Edits to a minibinder against a bacterial carboxypeptidase regulatory-like domain-containing protein

A phenylalanine marked this site on a bacterial carboxypeptidase regulatory-like domain-containing protein, offering a ring to lean against and a stretch of strand backbone to pair with. A 66-residue minibinder was edited against it in successive rounds, each starting from the best variant so far, the working design. All structures and binding effects here were computed, and only experiments could confirm them.

Target sequence: MKSTSRLFAGALALGIALPAWAGSATDYPLPQAKTENGITYMSGGVGKPEANAMREEARHYPLSMVFSAAKDNEFLAAVRVTIKHPSGKEMLSAVSDGPIMLVKLPAGKYTVAAEAHGKTLHRTVQVPARGDRQLSFHWPQA

Starting binder: MKLDYIIVKEVTINGKSVTLTFGIYPEEKKVIPSKFKADEELTKEELKEFNKLFKKYRKKYEKELQ

In the starting model, the binder's first strand lay along the target segment containing that residue, Phe75. Binder Ile6, Val8 and Glu10 formed backbone hydrogen bonds with target Ala77, Phe75 and Asn73, respectively. The binder's other strands reached target Val46 to Lys48, and its helix met target Glu74 and the target's N-terminal stretch.

In round 1, p.Leu3Glu + p.Glu40Asp made predicted binding much weaker. Both positions lay in binder loops, where Leu3 had grazed target Ala78 and Glu40 had rested on target Trp21. The variant could not be placed reliably, and those modest contacts did not explain so large a loss.

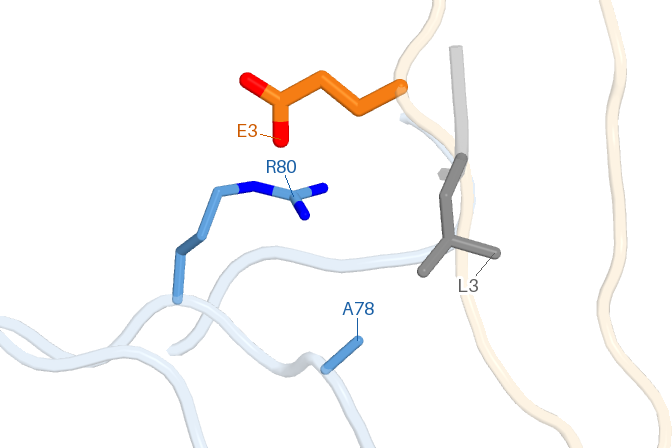
The p.Leu3Glu edit is overlaid on the earlier pose near target Ala78 and Arg80, with the old side chain gray, the new one orange and target residues blue. The close-ups each come from a single predicted structure, whose polar contacts are dashed; some don't hold up in repeat predictions, and the text doesn't count them.

For p.Ile7Val in round 2, the computed binding verdict was neutral. Either side chain only brushed target Phe75 and Leu76 from the first strand, so removing a carbon probably cost little. The binder shifted and its Lys9 gained a salt bridge to target Glu74, but the edit was not kept.

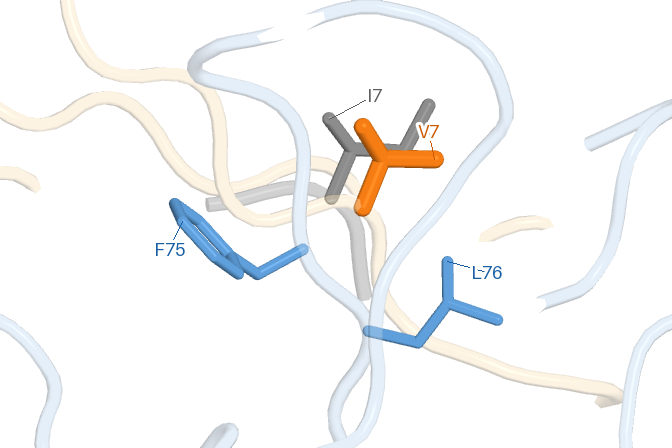
The p.Ile7Val edit is shown beside target Phe75 and Leu76.

In round 3, the predicted affinity of p.Asp4Gln + p.Ser17Glu + p.Asn51Trp came out about even with the working design, which stayed in place. Binder Gln4 lost the aspartate's salt bridge and hydrogen bond to target Arg80. Meanwhile Glu17, on the binder's second strand, paired with target Lys48, and Trp51, on its helix, traded a hydrogen bond to target Gly10 for contact with target Ile16. Gains and losses may have cancelled.

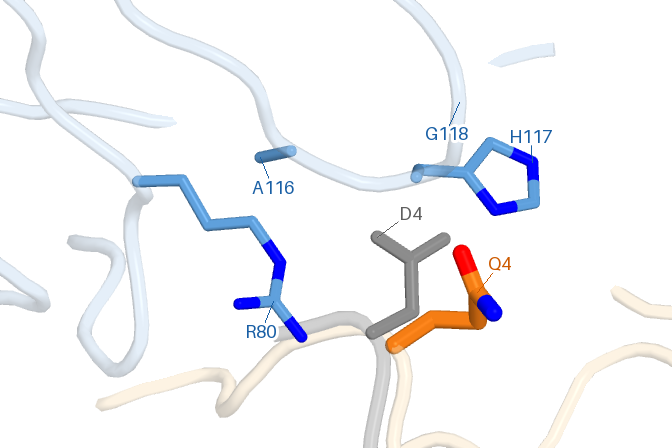
The p.Asp4Gln edit is shown with target Arg80, Ala116, His117 and Gly118.

Round 4 built p.Val8Asp from the working design, and it was modelled as by far the weaker binder. Binder Val8 had nestled among target Val46, Phe75 and Pro99, whereas the variant found no dependable placement. Burying a carboxylate among those nonpolar groups would probably strip away its water without supplying a partner.

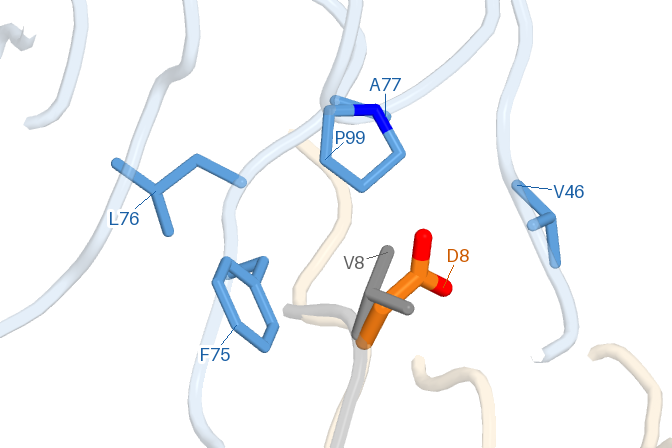
The p.Val8Asp edit is overlaid on the earlier pose near target Val46, Phe75 and Pro99.

Once p.Ile7Leu + p.Val8Glu was in the sequence in round 5, expected affinity was much lower. The model gave no trustworthy arrangement of the complex. A charge in place of binder Val8 was the likelier cause, given round 4, although the leucine was not tested separately.

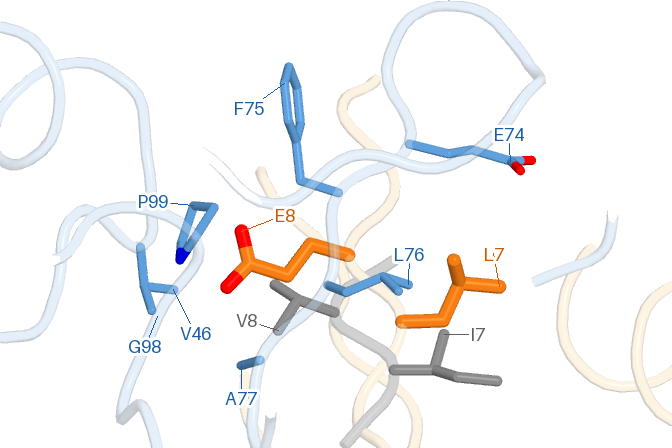
The p.Ile7Leu + p.Val8Glu edits are shown with target Val46, Phe75, Leu76 and Pro99.

With p.Leu47Asp engineered into the binder in round 6, the target was predicted to find it a tighter partner, and it became the working design. Leu47, on the binder's helix, had lain against target Leu7 and Phe8, while the aspartate held no lasting contact. The binder moved, its Lys9 forming a salt bridge with target Glu74 and its Lys60 nearing the like-charged target Lys71. Releasing the target's N-terminal stretch may have allowed a better fit elsewhere, but the contacts did not settle the cause.

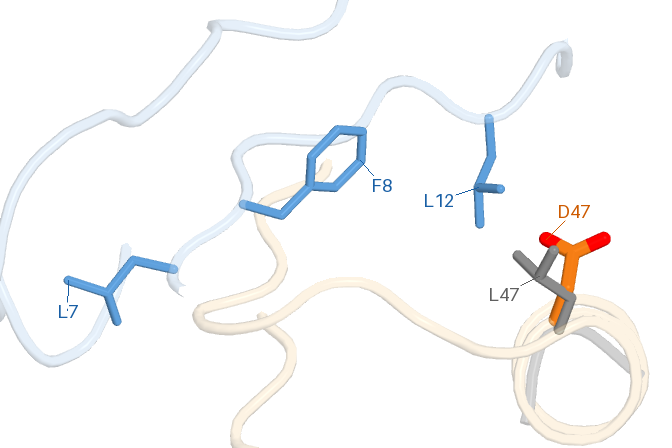
The p.Leu47Asp edit is shown with target Leu7, Phe8 and Leu12.

In round 7, p.Glu10Tyr + p.Pro33Phe weakened predicted binding. Binder Tyr10 reached target Gly45, Gly47 and Lys48 but lost the glutamate's backbone pairing with target Asn73, while Phe33, on the binder's third strand, met target Phe8. The added contacts in this shifted pose may not have repaid the loosened end of the first strand.

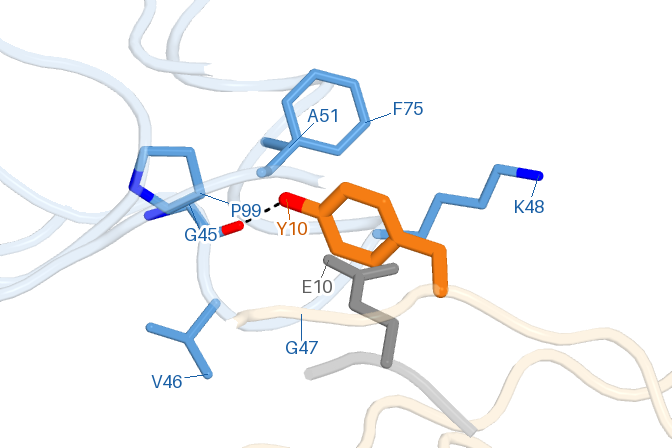
The p.Glu10Tyr edit is shown with target Gly45, Gly47, Lys48 and Phe75.

For p.Asp4Thr in round 8, the computed verdict was strongly unfavorable. Binder Asp4 had held target Arg80 by a salt bridge and a backbone hydrogen bond, and had also bonded to the backbone of target His117. Threonine merely skimmed target Ala78 and Gly118 as the binder shifted. This lone edit suggested that the aspartate was an anchor whose loss had been offset in round 3.

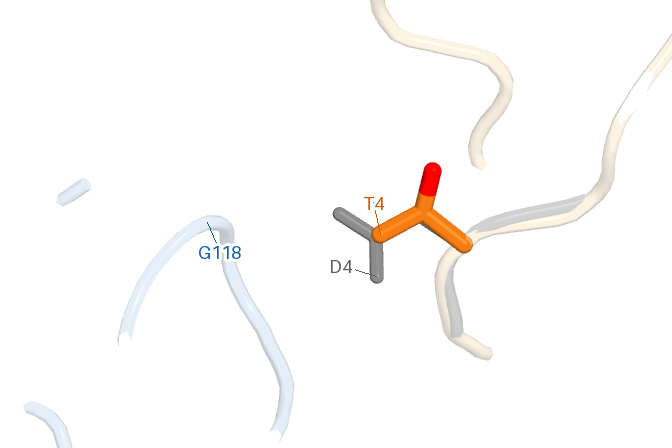
The p.Asp4Thr edit is shown near target Gly118, with the old binder overlaid on the new pose.

In round 9, the modelled affinity of p.Phe36Tyr + p.Lys37Val came out ahead, and both third-strand edits were carried forward. Binder Phe36 had hardly reached target Leu18, whereas tyrosine lay against target Leu18, Pro19 and Ala20 and hydrogen-bonded to their backbone. Binder Val37 gave up the lysine's polar contacts, including a salt bridge to target Glu50, and sat against target Val46 and Gly47. The pose changed, bringing binder Lys35 onto target Val46 too. Either the new hydroxyl or the nonpolar packing could have supplied the gain.

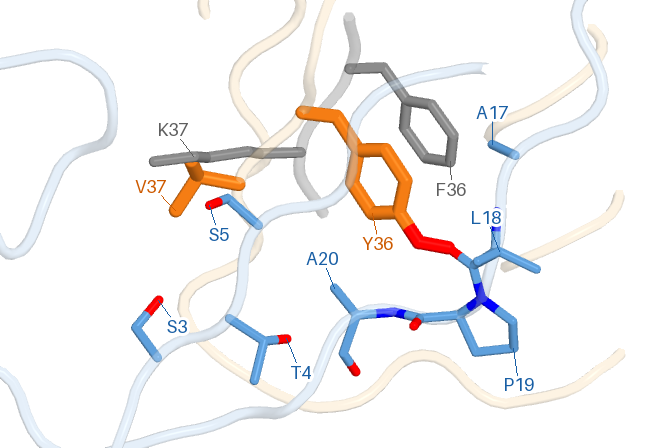
The p.Phe36Tyr + p.Lys37Val edits are shown with target Ala17, Leu18, Pro19 and Ala20.

Round 10 built p.Glu41Pro + p.Phe50Lys + p.Lys60Ala, which was predicted to be the stronger binder and became the working design. The binder's loop residue Glu41 had brushed target Trp21 and Ala22, while on its helix Phe50 had touched target Ala17 and Lys60 had paired with target Glu74. The pose shifted, and none of the replacements kept a steady contact, so direct interactions did not explain the improvement.

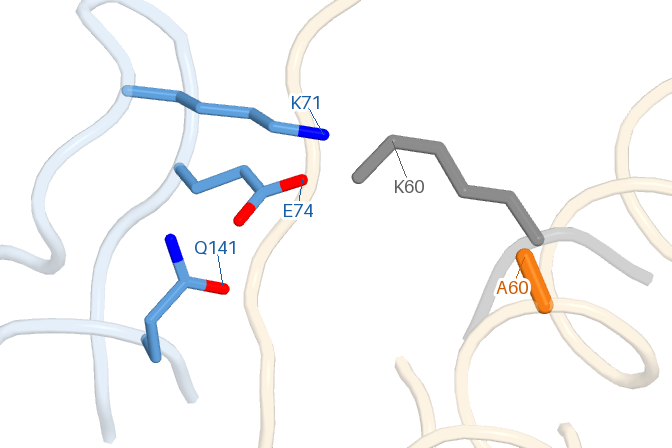
The p.Lys60Ala edit is shown with target Lys71, Glu74 and Gln141.

Once p.Thr19His was in place in round 11, expected affinity was essentially unchanged, and the edit was set aside. On the binder's second strand, histidine kept the contact with target Gly47 and added a hydrogen bond to its backbone. Binder Lys9 and Glu10 lost hydrogen bonds to target Asn73, possibly balancing that gain.

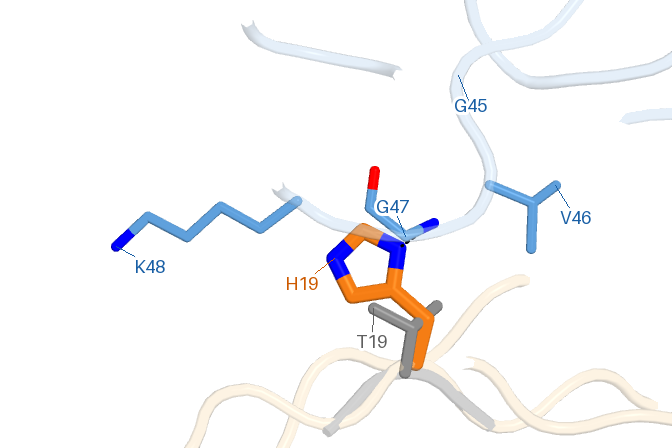
The p.Thr19His edit is shown beside target Gly45 through Lys48.

With p.Val8Trp engineered in for round 12, the target was predicted to find the binder a far looser partner. Tryptophan retained the valine's contacts and also reached target Leu76 and Ala77. However, the binder shifted, its Thr19 leaving target Gly47 and its Lys35 leaving target Val46. The large ring probably pried the neighboring strands away from the target.

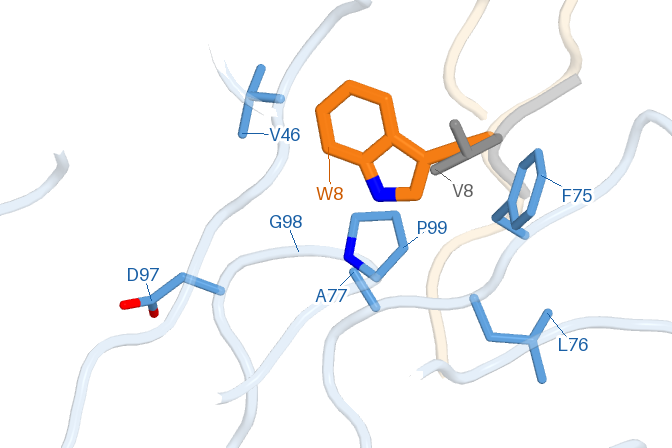
The p.Val8Trp edit is shown with target Val46, Phe75, Leu76, Ala77 and Pro99.

In round 13, p.Leu3Val + p.Val8Ser + p.Lys35Arg made computed binding much weaker. Binder Ser8 kept its backbone bond and contact with target Phe75 but no longer reached target Val46 or Pro99. Binder Val3 lost only a glancing contact, and binder Arg35 stayed on target Val46, leaving the small, polar serine as the likeliest cause.

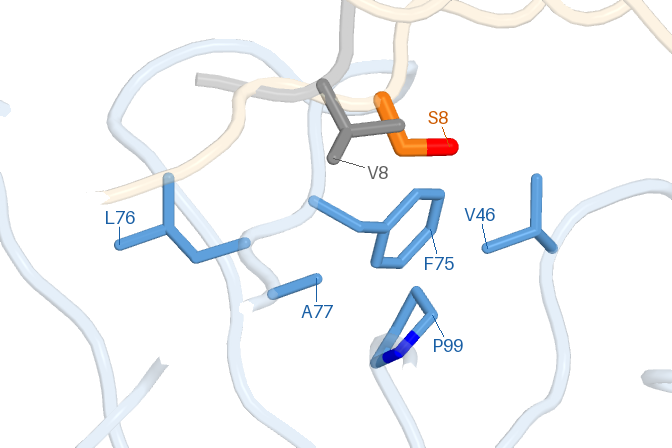
The p.Val8Ser edit is shown with target Val46, Phe75 and Pro99.

For p.Ile7Met + p.Glu10Met + p.Tyr61Glu in round 14, the predicted verdict was strongly unfavorable. Binder Glu10 had paired with target Asn73, and Tyr61, on the binder's helix, had hydrogen-bonded to target Glu74. A glutamate facing that acid might have been repelled, but the variant's placement was too uncertain to single out any edit.

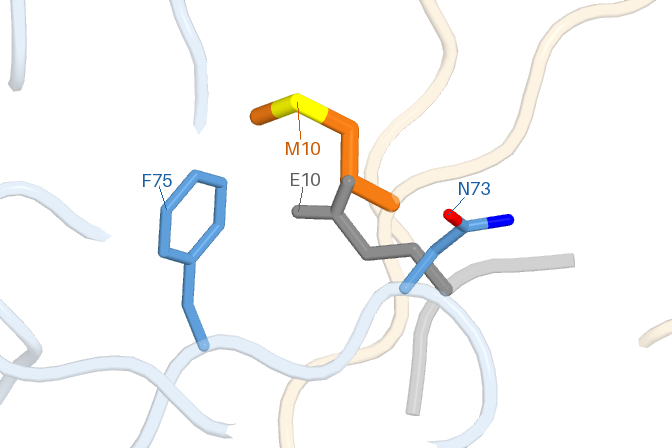
The p.Glu10Met edit is shown with target Asn73 and Phe75.

In round 15, the computed affinity of p.Tyr61Lys came out about level with the working design, which was retained. The new lysine left target Glu74 and only grazed target Ala142, while binder Lys9 lost hold of target Asn73 in a shifted pose. The tyrosine's contacts therefore appeared dispensable.

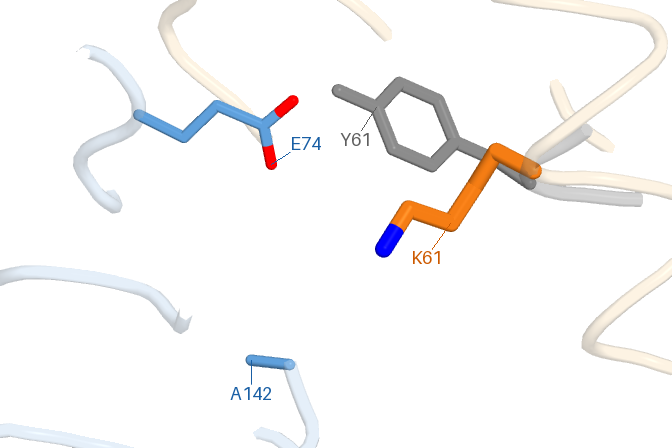
The p.Tyr61Lys edit is shown with target Glu74 and Ala142.

Round 16 built p.Ile6Val + p.Glu10Leu + p.Tyr61Glu, which was modelled as the weaker binder. Binder Val6 and Leu10 preserved the backbone pairing, although the shorter valine lost target Ala78. As the pose moved, binder Glu61 formed a salt bridge with target Lys71 but sat close to the like-charged target Glu74. Reduced packing and repulsion could each have contributed.

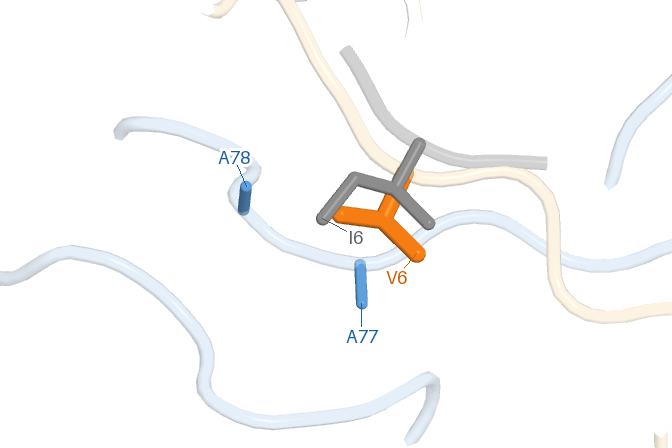
The p.Ile6Val edit is shown beside target Ala77 and Ala78.

Once p.Asp4Lys + p.Ser17Asp + p.Thr21Ile was introduced in round 17, expected affinity was far lower. Binder Lys4 lost the links to target Arg80 and His117, and binder Tyr5 slipped off target Ala116. On the binder's second strand, Asp17 gained a salt bridge to target Lys48 and Ile21 settled against target Val46. Reversing the charge beside the target's arginine probably outweighed both additions.

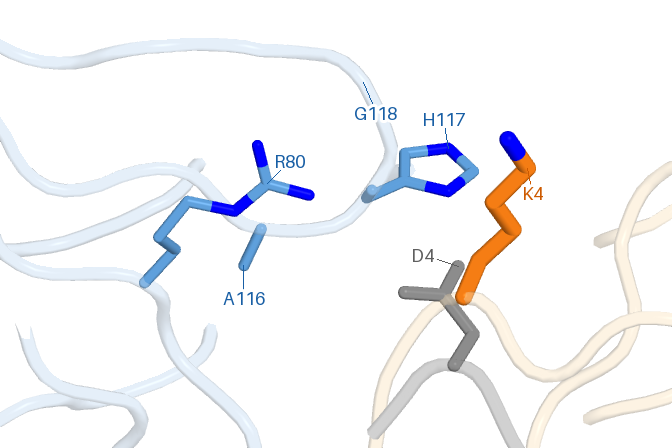
The p.Asp4Lys edit is shown with target Arg80, Ala116, His117 and Gly118.

With p.Asp4Glu + p.Ile7Trp + p.Thr19Ser engineered in for round 18, the binder was predicted to be a looser partner. Binder Glu4 kept the charge but lost the salt bridge to target Arg80, suggesting that side-chain length mattered too. Binder Trp7 spread over target Ala69, Glu74, Leu76 and Ala142, and binder Ser19 bonded to the backbone of target Gly47, but binder Val8 came away from target Pro99. The new contacts apparently did not make up for those lost.

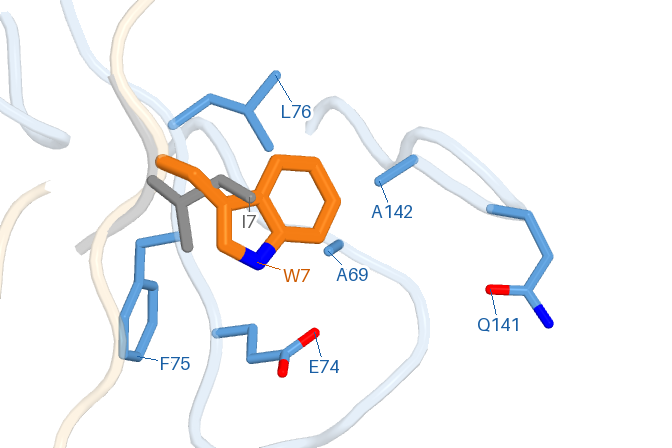
The p.Ile7Trp edit is shown with target Ala69, Glu74, Leu76 and Ala142.

In round 19, p.Tyr5Gln + p.Ile6Phe + p.Val8Trp made predicted binding much weaker. No reliable complex emerged. The edits removed the ring of binder Tyr5, which had rested on target Leu76, Ala116 and His117, and enlarged the side chains facing target Ala77 and Phe75. The tryptophan had been damaging alone, so the share of the other edits remained unknown.

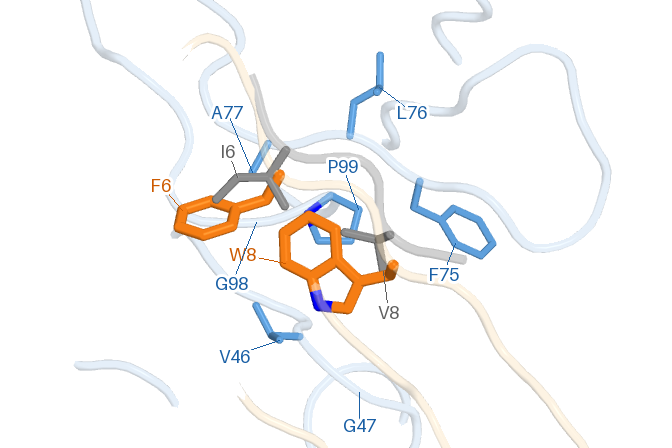
The p.Ile6Phe + p.Val8Trp edits are shown with target Val46, Phe75, Ala77 and Pro99.

The best design overall was the working design from round 10, carrying p.Phe36Tyr + p.Lys37Val + p.Glu41Pro + p.Leu47Asp + p.Phe50Lys + p.Lys60Ala. It was predicted to bind far better than the start, and its interface was modelled with confidence.

Final binder: MKLDYIIVKEVTINGKSVTLTFGIYPEEKKVIPSKYVADEPLTKEEDKEKNKLFKKYRKAYEKELQ

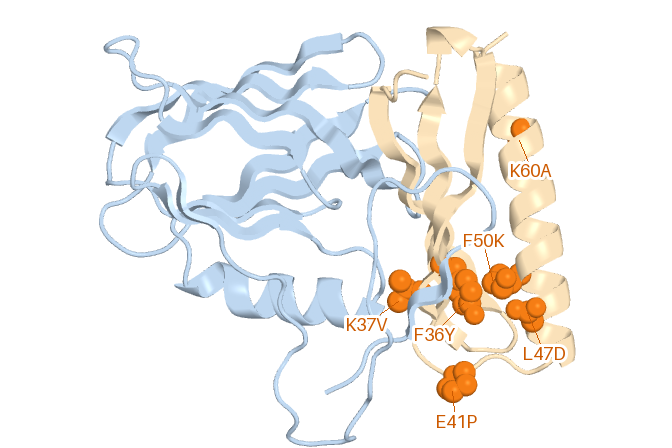
The final complex is shown with the target pale blue, the binder pale orange and the side chains that differ from the start as orange spheres.

Taken together, the predictions favored a binder whose first strand paired, through positions 6, 8 and 10, with the backbone of target Ala77, Phe75 and Asn73. Binder position 8 called for a compact nonpolar side chain among target Val46, Phe75 and Pro99, since every variant with an acid, serine or tryptophan there fell far behind valine. Binder position 4 was best served by aspartate facing target Arg80. Binder Tyr5 and Ile6 supplied aromatic and aliphatic packing between these anchors, though neither was edited alone.

Beyond that strand, the predictions favored binder Tyr36 and Val37 as a pair, with the valine against target Val46 and Gly47, although the tyrosine's contacts did not persist in the final model. They also favored designs with charged residues at binder helix positions 47 and 50, where nonpolar ones had touched the target's N-terminal stretch. The binder tolerated valine at position 7, histidine at 19 and lysine at 61, while glutamate at 61, near target Glu74, appeared only in losing combinations. Above all, the predictions argued against adding bulk or outlying contacts at the expense of the strand pairing or the fit of binder Val8.